A tyrosine on a helix of the target, a PIN domain-containing protein from Campylobacterota, marked the site for this nanobody. Nearby lay leucine, methionine and isoleucine side chains, with charged residues among them.

Target sequence: MMIKKLFFDANIILDMIDSDRGNVQKARELVYKALMKDIVLYTSCDILSNVYYVGRKKLEKSILVEEMLRILEIFDIVAIDKSLAYNALLENKIHLPLDFEDLLQSQCAMVSECDLIVTNDKKFAKAKVKHLSLDEALRTI

Starting nanobody: EVQLVESGGGLVQAGESLRLSCAASGSISNAIQLGWYRQPPGKQREGVAAIVDGTTLMYAESVKGRFAISKANAKNTVYLQMNSLRPEDTAVYYCKVLLRSRNYWGQGTQVTVSS

Co-folded model of the target and the binder:
Amino acid sequence: MMIKKLFFDANIILDMIDSDRGNVQKARELVYKALMKDIVLYTSCDILSNVYYVGRKKLEKSILVEEMLRILEIFDIVAIDKSLAYNALLENKIHLPLDFEDLLQSQCAMVSECDLIVTNDKKFAKAKVKHLSLDEALRTI
Amino acid sequence: EVQLVESGGGLVQAGESLRLSCAASGSISNAIQLGWYRQPPGKQREGVAAIVDGTTLMYAESVKGRFAISKANAKNTVYLQMNSLRPEDTAVYYCKVLLRSRNYWGQGTQVTVSS
Repeated sequence: MMIKKLFFDANIILDMIDSDRGNVQKARELVYKALMKDIVLYTSCDILSNVYYVGRKKLEKSILVEEMLRILEIFDIVAIDKSLAYNALLENKIHLPLDFEDLLQSQCAMVSECDLIVTNDKKFAKAKVKHLSLDEALRTI
Repeated sequence: EVQLVESGGGLVQAGESLRLSCAASGSISNAIQLGWYRQPPGKQREGVAAIVDGTTLMYAESVKGRFAISKANAKNTVYLQMNSLRPEDTAVYYCKVLLRSRNYWGQGTQVTVSS
């Protein structure tokens, strides 16, 4: 399988900037390998405010802003319009126990035509795009 | 905008060395990635070597121990030292810079390794 596009969920993005989460090295290694292989990296626009608020608990503001600017230099950001949000809600209506934010990120991965979603969430919402853990993604690319 | 010009390619025999240079039209000191890629005849372009976040060196498995990437920020230039060249290293070599959310690519320089 030729992998050209990867989608990172919010928790993998947080792993890149928060050393207390224990996955900083692996998350950064995945990004570096992807860049080396010219794989396009995506995440969704809705996670930026979450990354900021969580990051501010750990990092001084100037450092966090620089880390978030680096994320924007590396990742393409999928915008969330009305159609994309509506489709995520329709899917949640069918599968009520699933997490809406996971479904929203799945819709973003589908619209951007990502080959895989990278997430450590074993219960990640059912998506048409295949998902892999951080460790699995590292072994695959 | 940054323009990249590769030089140093040519025809060499297996076992010989070449040094590629990539001159940038502007500062590369803040680049997220400085890299070398190659496209072998009839194949897809593949990554060869990169400097990521200014200090982390990465290499394709096929070139580890033979190739070395380096930079001179004062000269806005990226280098690829290629030692112990093999016929399978034959390709067009491209320089890449990821800077300010944009990927910049050179036009490429041909490296041909004869047996």

All structures and binding outcomes described here were computed, and none was measured. Residues are numbered sequentially along each chain, without an antibody numbering scheme.

At the start, the binder's CDR2 gathered around the target's Tyr32, and its Asp53 also paired with target Arg70. CDR1 lay against target Arg70, Glu73 and Ile74, while CDR3 hydrogen-bonded to Leu72 and Glu73. Framework residues met the target's Leu35, Met36 and Asp38. Each step edited the parent sequence, meaning the best design up to that point.

The first step, L98M in CDR3, left predicted affinity essentially unchanged. Leu98 had only grazed the target's Leu35 and Glu73, whereas the flexible methionine settled against Leu35. The closer contact brought no evident gain, and leucine stayed.

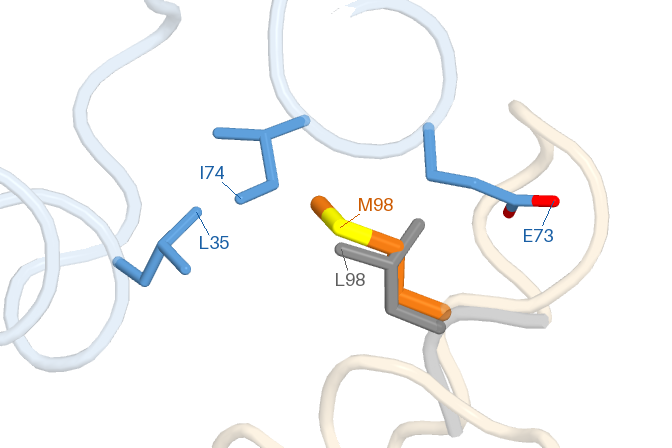
L98M near target Leu35, Glu73 and Ile74, with the old side chain in gray, the new one in orange and target residues in blue. In every panel, a dashed line is a polar contact in that particular model; only those that persist from model to model count as bonds in the text.

S101K, also in CDR3, was predicted to impair binding and was dropped. The binder's Ser101 had hydrogen-bonded to the backbone of target Leu72. Lysine rested against Leu72 and Glu73 without that bond and formed no salt bridge, suggesting that a short hydroxyl suited this spot better than a long, charged chain.

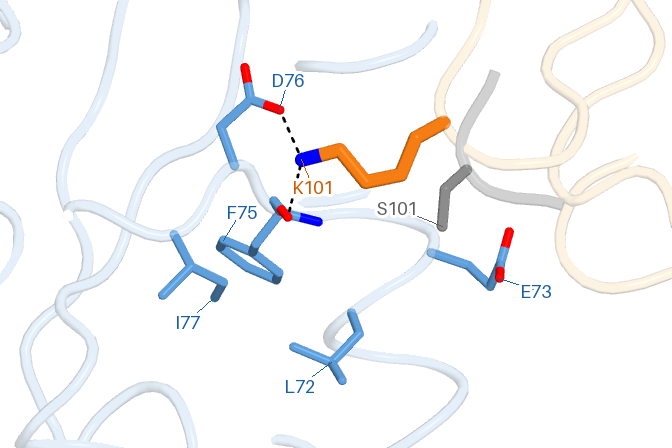
S101K beside the target stretch from Leu72 to Ile77.

The paired edits I32L/Y59R were predicted to bind more weakly and were not kept. In CDR1, leucine preserved isoleucine's contacts with target Glu73 and Ile74 but lost the one with Arg70. In CDR2, position 59 only brushed target Met36 as either tyrosine or arginine. The altered CDR1 fit was a plausible cause, though neither edit was tested alone.

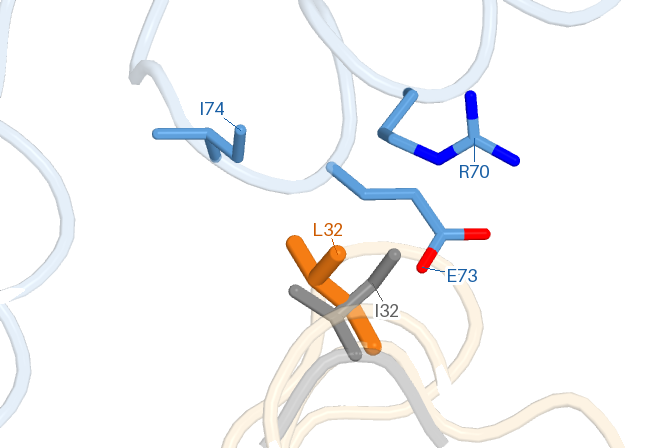
I32L with target Arg70, Glu73 and Ile74.

A50G in CDR2 made little difference to predicted binding. Alanine and glycine both had only marginal contact with target Met36, so the methyl group apparently contributed little. The parent sequence kept Ala50.

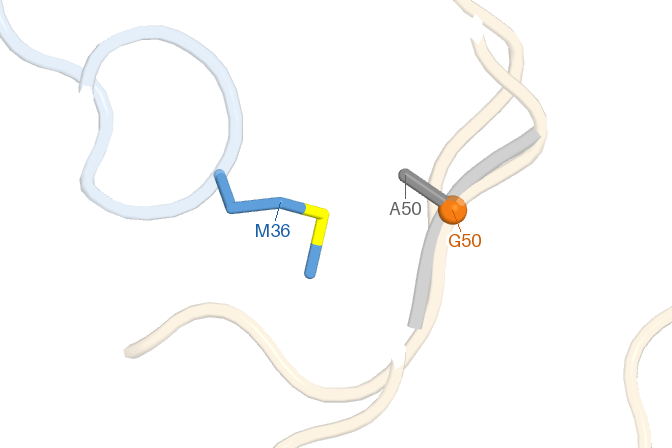
A50G next to target Met36.

Predicted affinity decreased with D53W in CDR2, which was discarded. Aspartate had made a hydrogen bond to target Tyr32 and a salt bridge to Arg70. Tryptophan lay against both and reached Met16 and Ile74, but gave up the polar interactions, and binder Met58 lost contact with target Lys33. Broader nonpolar contact seemed a poor exchange for the carboxylate.

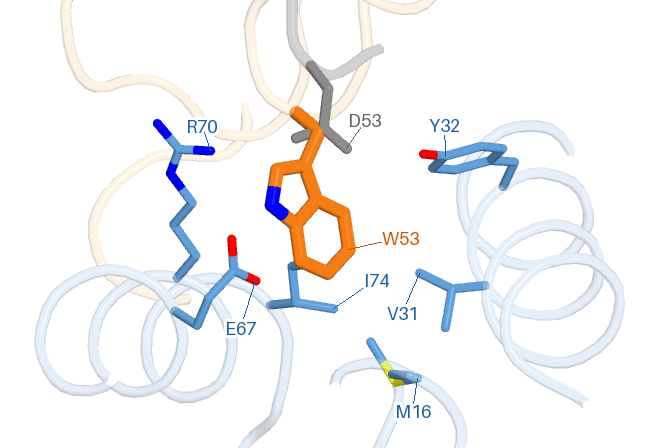
D53W among target Met16, Val31, Tyr32, Glu67, Arg70 and Ile74.

Y59F was computed to be about neutral and was not adopted. With or without its hydroxyl, the ring scarcely reached target Met36. Binder Met58 again parted from target Lys33, which suggested that this contact was dispensable.

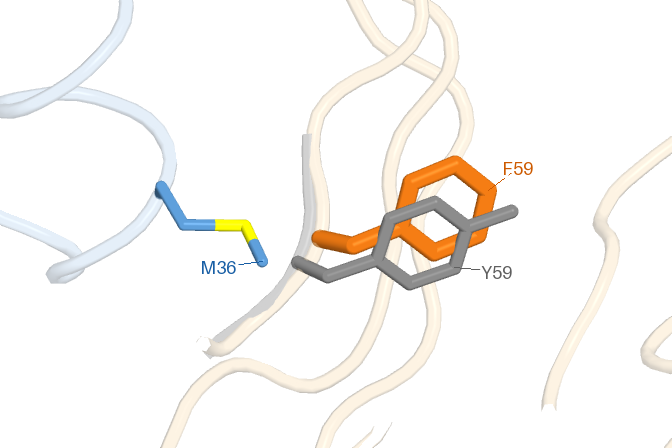
Y59F near target Met36.

The next step, Q33L/V52L, was predicted to bind more tightly and became the parent sequence. In CDR1, Gln33 had merely skirted the target's Leu35 and Met36, but leucine packed against Leu35. In CDR2, the longer Leu52 retained valine's contact with target Tyr32 and also reached Leu35. Together they probably covered this hydrophobic side chain more fully, although their separate contributions were unknown.

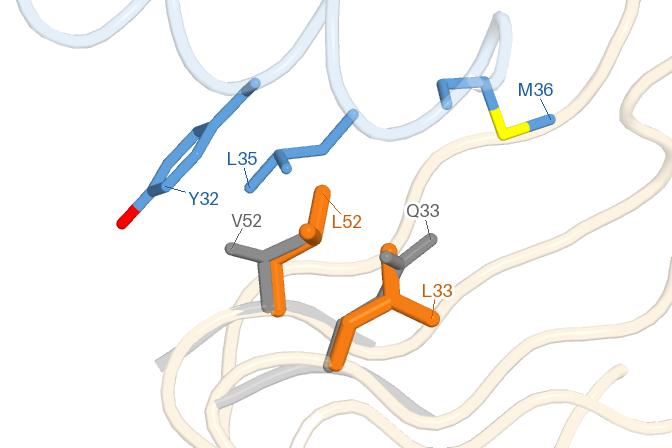
Q33L/V52L with target Tyr32, Leu35 and Met36.

I32R was expected to hurt binding, so isoleucine remained. Arginine formed salt bridges with target Glu66 and Glu73 and still touched Arg70, but left Ile74. Contacts in CDR2 also rearranged, with binder Leu52 losing target Leu35 and Asp53 no longer packing against Tyr32. The new charge pairs apparently could not make up for the lost packing.

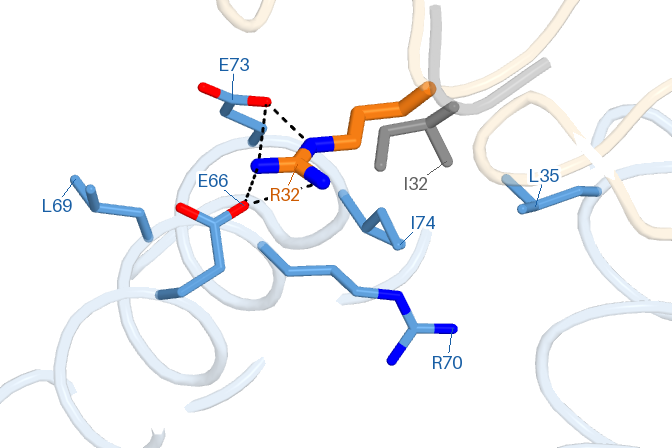
I32R with target Leu35, Glu66, Leu69, Arg70, Glu73 and Ile74.

L33I/S101R was computed to be strongly unfavorable and was rejected. Ile33 still met target Leu35, but binder Leu52 no longer did. Arg101 lay against target Glu73 and, like lysine before it, lacked serine's hydrogen bond to Leu72. Either loss could have contributed.

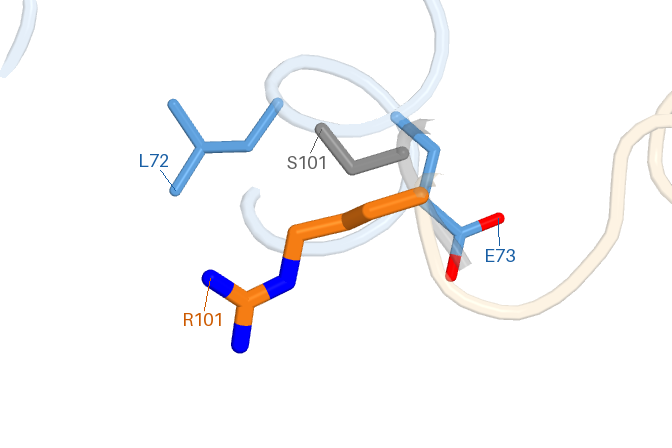
S101R beside target Leu72 and Glu73.

With L33R/A50L, predicted affinity fell sharply, and the parent sequence stood. Arg33 kept contact with target Leu35 and hydrogen-bonded to the Ile74 backbone, while Leu50 pressed against Leu35 and Met36. The binder shifted as a whole: its framework gained contacts with target Met36 and Asp38, but Ile32 left Ile74, Tyr37 stopped packing against Met36, and Leu52 left Tyr32. Binder Asp53 also came close to the like-charged target Glu73. The two larger side chains may not have fitted the original pose.

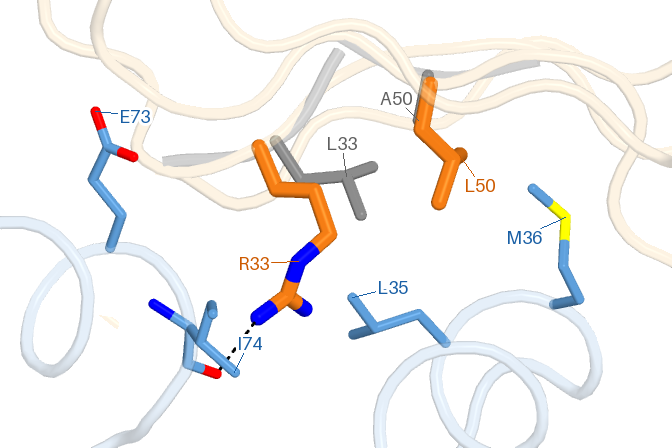
L33R/A50L with target Leu35, Met36, Glu73 and Ile74, the old binder laid onto the new pose.

D53E was predicted to improve binding and was carried forward into the parent sequence. Glutamate preserved the hydrogen bond and packing with target Tyr32 and the salt bridge with Arg70. It also packed against Arg70, and the backbone of binder Arg100 regained a hydrogen bond to target Glu73. The extra methylene probably improved the fit while retaining the carboxylate that tryptophan had lacked.

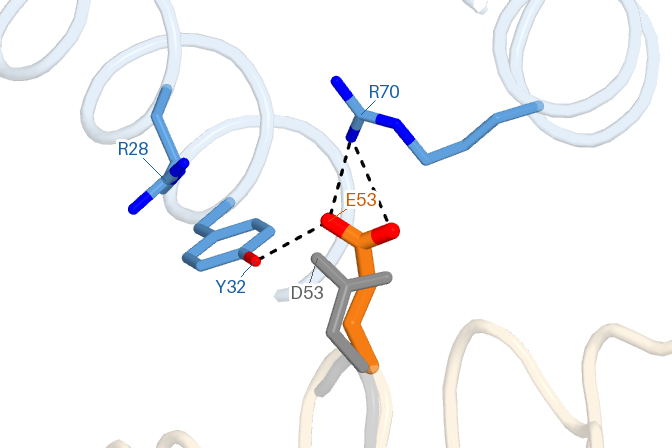
D53E with target Arg28, Tyr32 and Arg70.

Y59E/R100G was predicted to weaken binding and went no further. Glu59 remained at the fringe of target Met36, and Gly100 kept the backbone hydrogen bond to target Glu73. Elsewhere, binder Tyr37 lost its hydrogen bond to the Met36 backbone. The edited residues' own contacts did not explain the result, though glycine may have loosened CDR3.

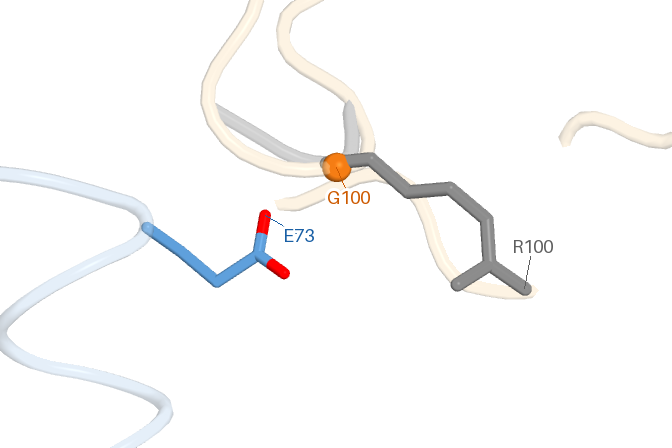
R100G beside target Glu73.

M58I/S101K was expected to hurt considerably and was set aside. Ile58 stayed on target Tyr32 but traded Lys33 for Met36. Lys101 kept a backbone hydrogen bond to target Glu73 while again forfeiting the bond to Leu72. The binder also lost the Tyr37 hydrogen bond to target Met36, the Gln44 contact with Met2 and the Leu52 contact with Leu35. S101K had been unfavorable alone, but the share due to M58I was unresolved.

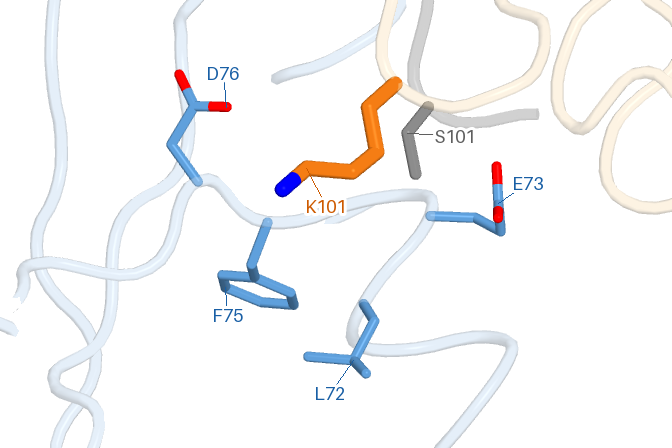
S101K with target Leu72, Glu73, Phe75 and Asp76.

The design carrying A50I was predicted to bind more weakly, and alanine was retained. Isoleucine made firmer contact with target Met36, and the framework gained interactions there and at Asp38, including a salt bridge from Arg45. However, binder Glu53 lost its hydrogen bond and packing with target Tyr32, and Tyr37 lost its bond to the Met36 backbone. Since glycine had been tolerated, bulk at position 50 seemed to displace more useful contacts.

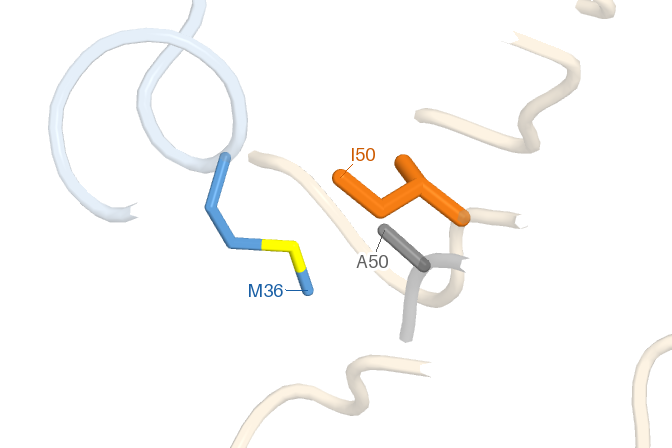
A50I against target Met36.

L33D/L52F was computed to be highly unfavorable and was not retained. Asp33 all but withdrew from target Leu35, while Phe52 maintained contact with Tyr32 and Leu35. Framework Trp105 lost touch with target Asp38. Placing a charge beside a hydrophobic patch was a likely cost, but the larger ring could also have contributed.

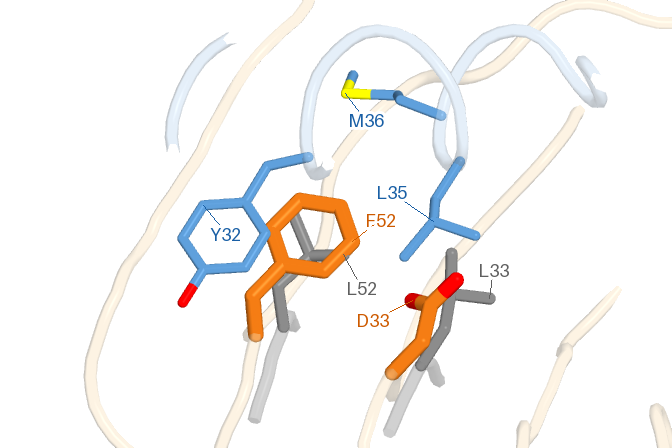
L33D/L52F with target Tyr32, Leu35 and Met36.

The best design overall carried Q33L/V52L/D53E. It was predicted to bind far more tightly than the starting nanobody, and its interface was modelled with confidence.

Final nanobody: EVQLVESGGGLVQAGESLRLSCAASGSISNAILLGWYRQPPGKQREGVAAILEGTTLMYAESVKGRFAISKANAKNTVYLQMNSLRPEDTAVYYCKVLLRSRNYWGQGTQVTVSS

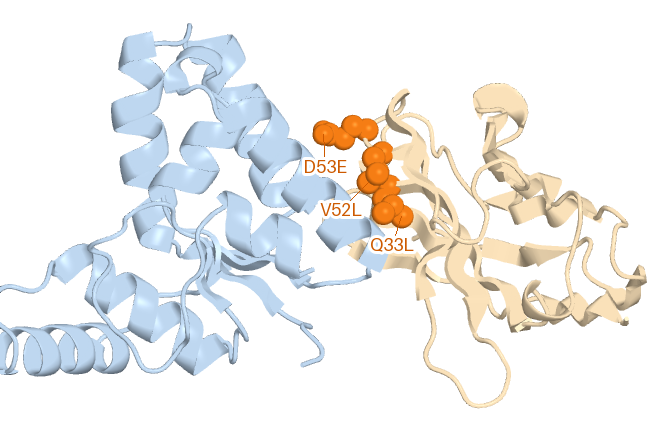
The final complex, with the target in pale blue, the binder in pale orange and side chains that differ from the start as orange spheres.

For this target, the predictions favored hydrophobic cover over Leu35 and Tyr32, supplied by leucines at binder positions 33 and 52. They favored an acid at 53, glutamate over aspartate, linking the target's Tyr32 and Arg70. Isoleucine at 32, against target Ile74, and serine at 101, bonded to the Leu72 backbone, were preferred to the replacements tried. Binder Tyr37 on the backbone of target Leu35 and Met36, and Lys96 paired with target Asp38, also supported the modelled interface, though neither was edited. Position 50 was best kept small, while 59 and 98 tolerated conservative changes. The predictions argued against long basic side chains at 32 or 101, bulk at 50, tryptophan at 53 and, less certainly because it came only in paired edits, charge at 33.